# Fitting a minibinder to a helical surface on a STAS/SEC14 protein

A protein surface that mixes oily and charged side chains sets a binder two tasks at once: to cover the nonpolar groups, and to leave the polar ones with either water or a suitable partner. The target here, a STAS/SEC14 domain-containing protein from Motiliproteus, offered such a site, with phenylalanine, leucine and methionine lying beside glutamate, serine and asparagine on its helices. All structures and binding outcomes below were predicted, and none was measured.

Target sequence: MDAIVAARIEISRRGEMLHALMTGRVCPTSIRLAFLDIASCCLEHNIGRLLLEDRSSFRGSAQLKPQDVFELSLCFSEWFRGRQVAYVCRETDFDLGLGVMTCKANGLNIECFGSYDQGLSWLLHAHSQPPLSELGPELLVDRQLVS

Starting 93-residue minibinder: NDIYLSDEDFKKIIKKLEDIIKKNGKLSKQAEGALEFLINWYKMKGGISSEEDVEDFLNVVKLMLKILGFSDDQIKDIMKIIKDLAEKYLKKK

Folding the sequences together gives this model.
Amino acid sequence: MDAIVAARIEISRRGEMLHALMTGRVCPTSIRLAFLDIASCCLEHNIGRLLLEDRSSFRGSAQLKPQDVFELSLCFSEWFRGRQVAYVCRETDFDLGLGVMTCKANGLNIECFGSYDQGLSWLLHAHSQPPLSELGPELLVDRQLVS
Amino acid sequence: NDIYLSDEDFKKIIKKLEDIIKKNGKLSKQAEGALEFLINWYKMKGGISSEEDVEDFLNVVKLMLKILGFSDDQIKDIMKIIKDLAEKYLKKK
């Protein structure tokens, strides 16, 4: 059995965009903490565009309970109100689909993508900004999400 | 799964819940969004077809009522109404 990969959040600034990378084994609490860290960074640095790259997996059960999805979606939509969010996850599962739909219904400008490049293209409209590969990221947060 | 809730009966439960919220003066954009969440969840699942689905539905309703500002006593009364209605409509496959 492989060692449990601890939940982590890495947040970096790339020009006028925040890149948040969530990894490891998560639960509803650690997801909430990650979202709070990201929202705090967006507010602190006055950033209106977020690429959230979700590479996390769940501990134990494979799915969130619907009440968790409901509560997380309300928090997310409120905390990121007024911002453009690209949510990147290789596979859109039931919970993510329901969460994104709920956030959209609450007025959040959010879309889900299967790849980083698709999300980035949507956020930046490829011909309107320089390629991010030419701009070094500025690491803002690198934290283990202990709950 | 040996139980299910028909689409028609689910709609009746949602309507009852909406009517209770409206009667108590708490129908708002937040309330409409919460009702829409339940409807979308139901659609994406393809219906309610297990005791776990019923429990999940009721747990979301309870959380919705708390967020909308109903008191604990009001929530207890409303949850009894909704639970009894759901149990009334449940069918065996």

The binder met the site with its second and third helices. Each variant made one or two swaps in the best design so far and was compared with it.

## W41F

The binder's W41, on helix 2, lay against the target's P66, F94 and L98. Swapping it for phenylalanine sharply decreased predicted affinity. The smaller ring reached the same residues, but the binder's E52 and D56 lost their salt bridges to the target's K65. Tryptophan's bulk may have helped seat this end of the interface, and it was kept.

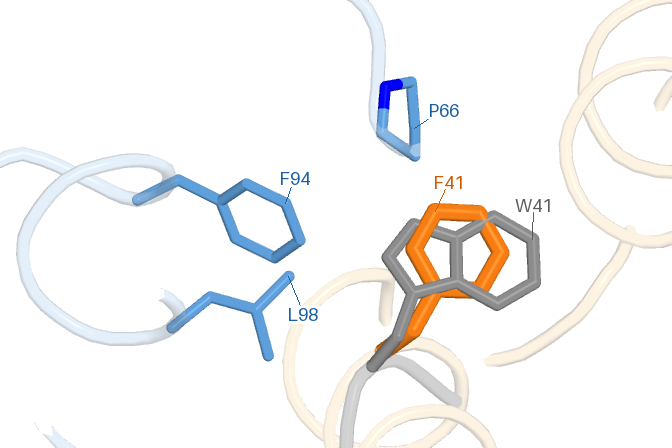
W41F beside the target's P66, F94 and L98, with the old side chain in gray, the new one in orange and target residues in blue. Each close-up shows one of several predicted models, with close polar atoms joined by dashes; only those that persist from model to model count as bonds in the text.

## N59G and L63A

Two helix 3 residues were trimmed: N59, which grazed the target's Q67, and L63, which rested on Q67 and F70. The variant scored above the starting design and became the best design so far. G59 stayed at the margin, while A63 met the target's F70 and E71. Less bulk may have let the helix settle more comfortably, though either swap could have been responsible.

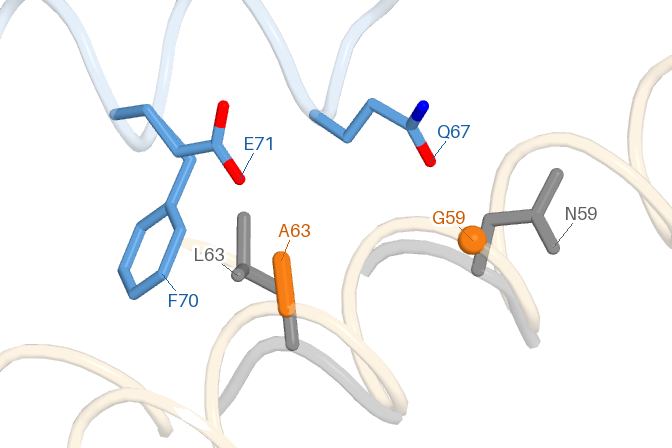
L63A and N59G with the target's Q67, F70 and E71.

## D2N

D2 sat in a binder loop and had no lasting contact with the target. Replacing it with asparagine left predicted affinity essentially unchanged. N2 found no partner either, so the charge probably mattered little, and the swap was not kept.

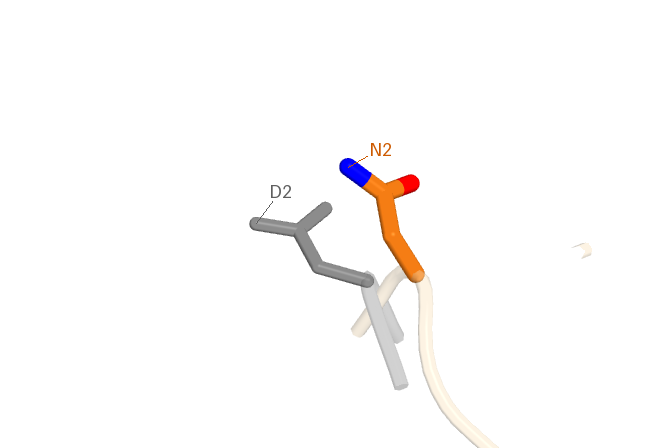
D2N, with no target residue near enough to be drawn.

## N40V and D56Q

On helix 2, N40 touched the target's M101. On helix 3, D56 paired with the target's K65 and leaned on P66. With valine and glutamine in their places, the modelled interaction got weaker, and both were dropped. V40 added the target's L98, but neutral Q56 lost the salt bridge, and the binder's W41 and I67 slipped off P66 and L74, respectively. Those losses may have outweighed the added packing.

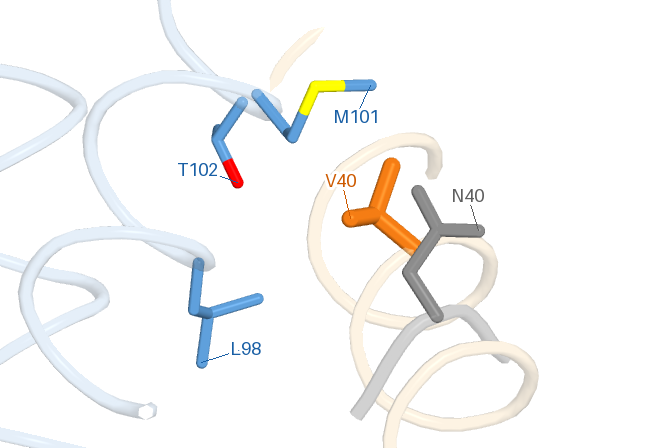
N40V with the target's L98, M101 and T102.

## N40Q and A63E

This variant lengthened N40, next to the target's M101, and put glutamate in place of A63, next to its F70 and E71. The calculation strongly disfavored the pair. Q40 still touched M101, while E63 brought a negative charge close to E71. Repulsion was a plausible cause, although A63E was not tested alone.

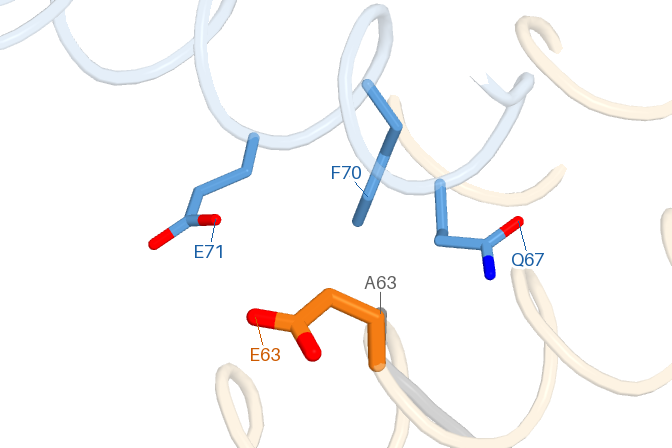
A63E with the target's Q67, F70 and E71.

## E36K and D56E

E36 on helix 2, which only brushed the target's A105, became lysine, and D56, the partner of the target's K65 and P66, became glutamate. The result scored far below the best design so far. K36 remained peripheral, and E56 held P66 but lost the salt bridge. The longer acid may have misplaced its charge, though the charge reversal at 36 could also have contributed.

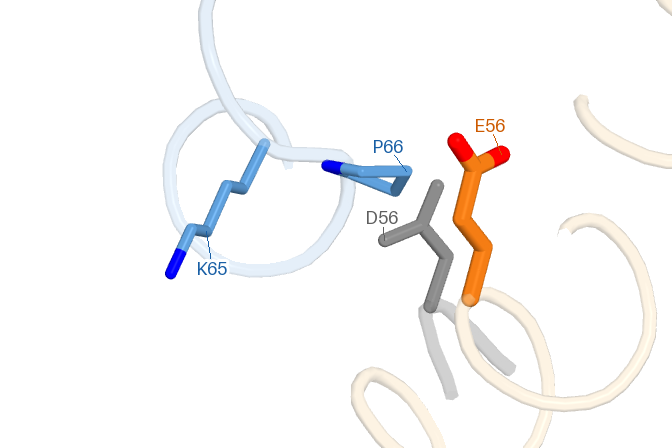
D56E with the target's K65 and P66.

## V60S and A63V

On helix 3, V60 covered the target's P66 and Q67, and A63 met its F70 and E71. Introducing serine and valine brought a large decrease in predicted affinity. S60 hydrogen-bonded to the backbone of Q67, and V63 touched Q67 and F70. The hydrogen bond may have been poor compensation for lost nonpolar cover, or branched valine may have crowded position 63.

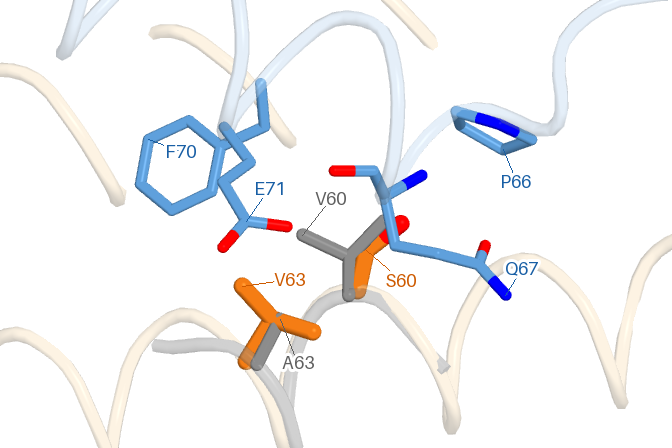
A63V and V60S with the target's P66, Q67, F70 and E71.

## D56L

Here leucine alone replaced D56, which bridged to the target's K65 and lay against P66. The modelled interaction became much weaker, and the binder could not be placed reliably. Leucine resembles aspartate in shape but cannot pair with lysine, so losing the charge was a possible cause.

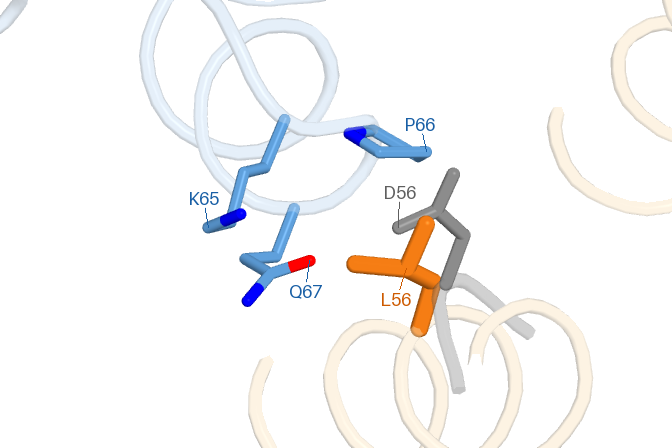
D56L with the target's K65, P66 and Q67.

## E36V and F37R

Valine replaced E36, at the fringe near the target's A105, and arginine replaced its helix 2 neighbor F37, which nestled among the target's V69, F70, L98 and T102. This variant was heavily disfavored, and no trustworthy bound arrangement emerged. Forcing a charge into that mostly oily patch seemed the likelier problem, but the swaps were not separated.

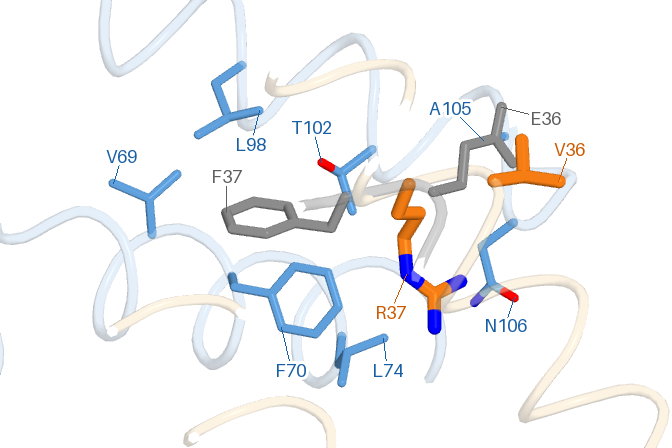
F37R and E36V with the target's V69, F70, L74, L98, T102, A105 and N106.

## A34R

The methyl group of A34, on helix 2, sat against the target's F70. With arginine there, predicted affinity decreased steeply. R34 reached the target's L74 as well as F70, while the binder's A63 lost touch with E71. A long, charged side chain probably fitted poorly against these nonpolar residues, despite its greater reach.

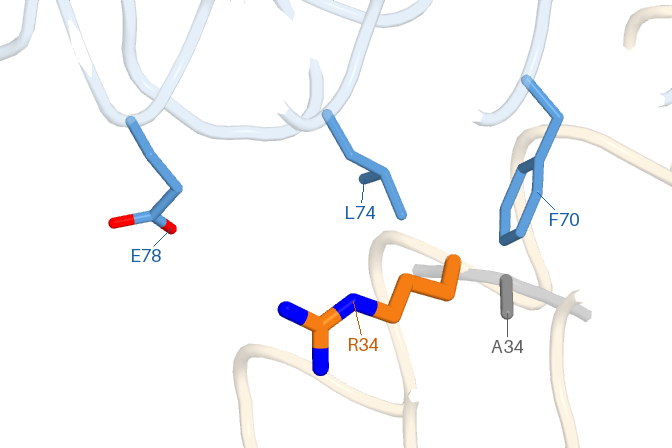
A34R with the target's F70, L74 and E78.

## I67V and A86V

The binder's I67, on helix 3, contacted the target's F70 and L74, whereas A86, on helix 4, had no steady partner. Changing both to valine scored about level with the best design so far, and neither swap was retained. V67 kept only L74, and V86 stayed off the interface, suggesting some tolerance for a shorter side chain at 67.

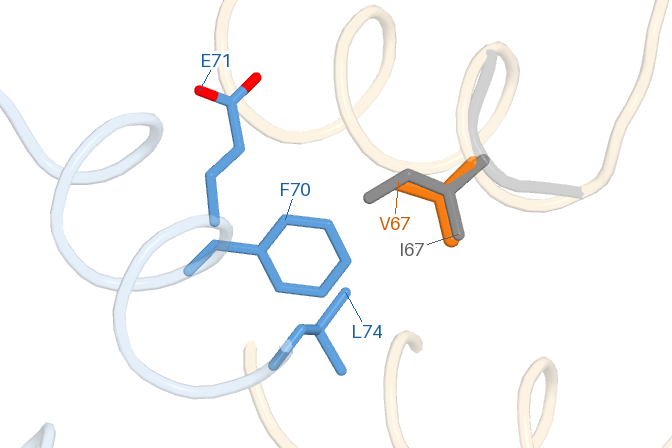
I67V with the target's F70, E71 and L74.

## K45L

K45, on helix 2, lay along the target's F94. A swap to leucine made no appreciable difference to the modelled interaction, so lysine stayed. L45 touched the same ring, perhaps supplying much the same surface as the hydrocarbon part of lysine.

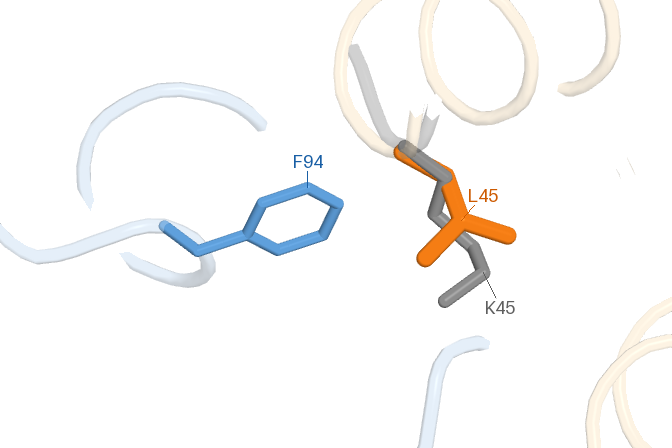
K45L with the target's F94.

## G33L

G33, on helix 2, had no side chain and no stable contact with the target. Leucine at this position increased predicted affinity and was carried forward. It reached the target's L74, A105 and N106, although the binder's M44 came off M101 and its A63 came off F70. Covering unused surface likely helped, as may leucine's greater tendency to form a helix.

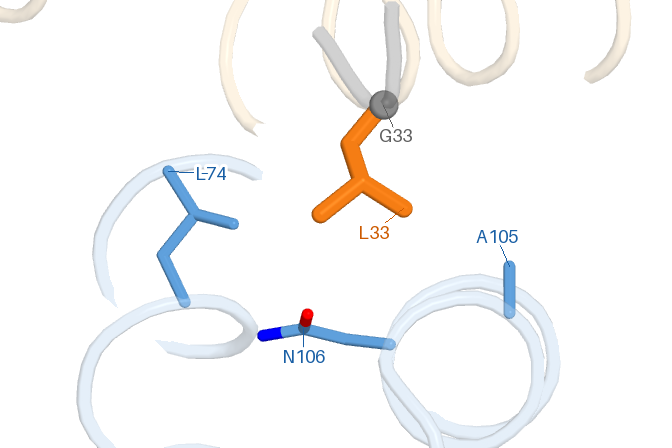
G33L with the target's L74, A105 and N106.

## L33F and E36K

Next, phenylalanine replaced L33, which lay among the target's L74, A105 and N106, and lysine replaced E36, which still skimmed A105. The calculation favored the combination, making it the best design so far.

F33 spread across the target's F70, S73, L74, S77, T102, C103 and N106. K36 rested on A105 and hydrogen-bonded to its backbone. Further hydrogen bonds linked the binder's Q30 to the target's E78, and the binder's N40 to T102. The broad ring probably filled the space more fully than leucine. E36K had earlier appeared in a disfavored variant, with D56E and with glycine at 33, so its own contribution remained uncertain.

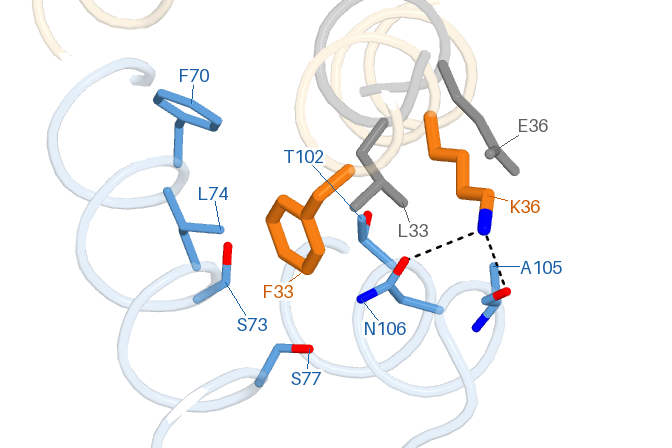
L33F and E36K with the target's F70, S73, L74, S77, T102, A105 and N106.

## K45Y

The binder's K45, still against the target's F94, was changed to tyrosine. This variant scored below the best design so far and was set aside. Y45 touched F94 too, so the contacts did not explain the decrease.

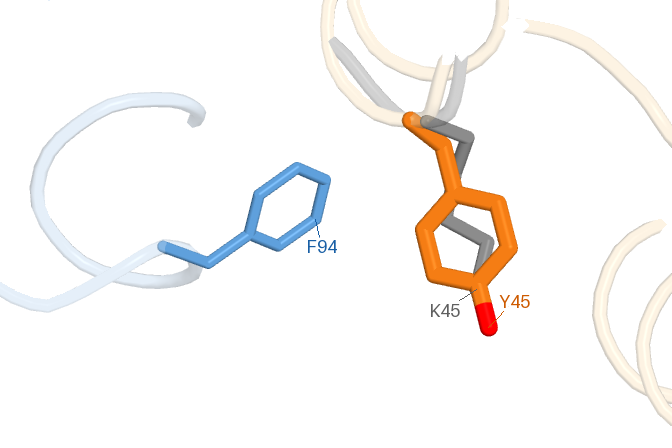
K45Y with the target's F94.

## F33G and G59N

These swaps restored two starting residues, removing the F33 ring from its seat between the target's F70 and N106 and replacing G59, which hardly reached the target's Q67. Predicted affinity decreased greatly. N59 now lay against Q67, but G33 merely grazed N106, and the binder's Q30 and K36 lost their hydrogen bonds. The missing ring was the likeliest cause, consistent with the earlier gain from G33L alone.

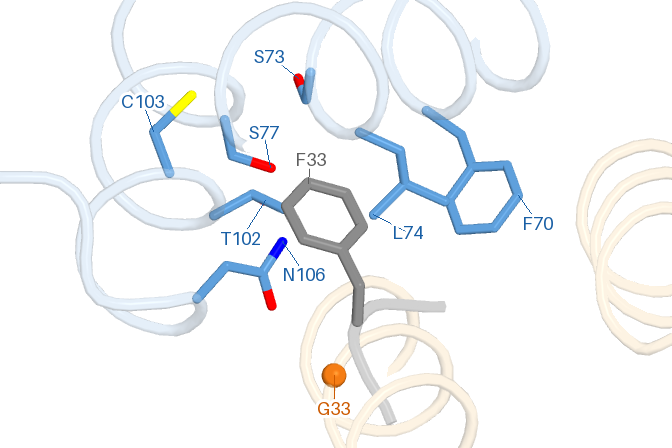
F33G with the target's F70, S73, L74, S77, T102, C103 and N106.

## V60R and A63E

Arginine replaced V60, now against the target's P66 and F70, and glutamate replaced A63, which again touched F70. The modelled interaction got far weaker, leaving no dependable complex to inspect. Both charges would probably have been costly to bury beside F70, and E63 may again have repelled the target's E71.

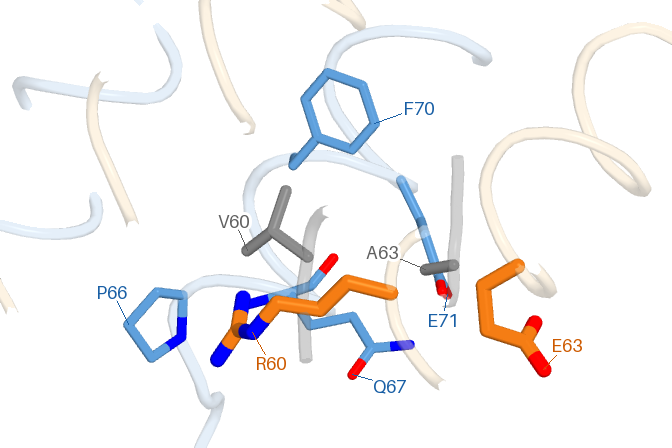
A63E and V60R with the target's P66, Q67, F70 and E71.

## The final design: G33F, E36K, N59G and L63A

The best design overall came from the L33F and E36K variant and inherited N59G and L63A. Its predicted affinity was far above that of the starting design, and its interface was modelled with confidence.

Final sequence: NDIYLSDEDFKKIIKKLEDIIKKNGKLSKQAEFALKFLINWYKMKGGISSEEDVEDFLGVVKAMLKILGFSDDQIKDIMKIIKDLAEKYLKKK

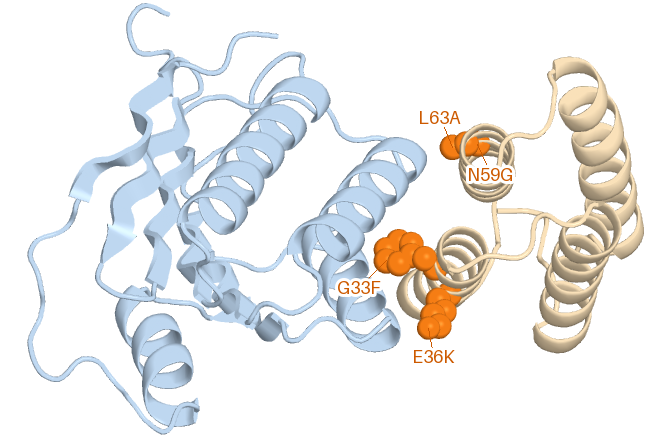
The whole final complex, with the target in pale blue, the binder in pale orange and side chains that differ from the start as orange spheres.

## What this target wants from a binder

The predictions favored a hydrophobic face on binder helix 2. Position 33 did best with a large nonpolar group, especially phenylalanine, tested alongside K36. F37 covered the patch around the target's F70 and L98, while W41 and M44 covered its F94 and L98, with tryptophan clearly preferred to phenylalanine at 41. The binder's polar Q30, K36 and N40 added hydrogen bonds around this core.

On helix 3, the favored design surrounded the target's F70 with nonpolar V60, A63, M64 and I67, and paired small residues at 59 and 63. Aspartate was the safest choice at 56: every variant that replaced it scored lower, although its salt bridge was absent from the final model.

The calculations argued against glycine at binder position 33, tyrosine at 45 and arginine at 34. On the less direct evidence of paired swaps, they also argued against charged or polar replacements at 37 and 60, and against an acid at 63, beside the target's E71.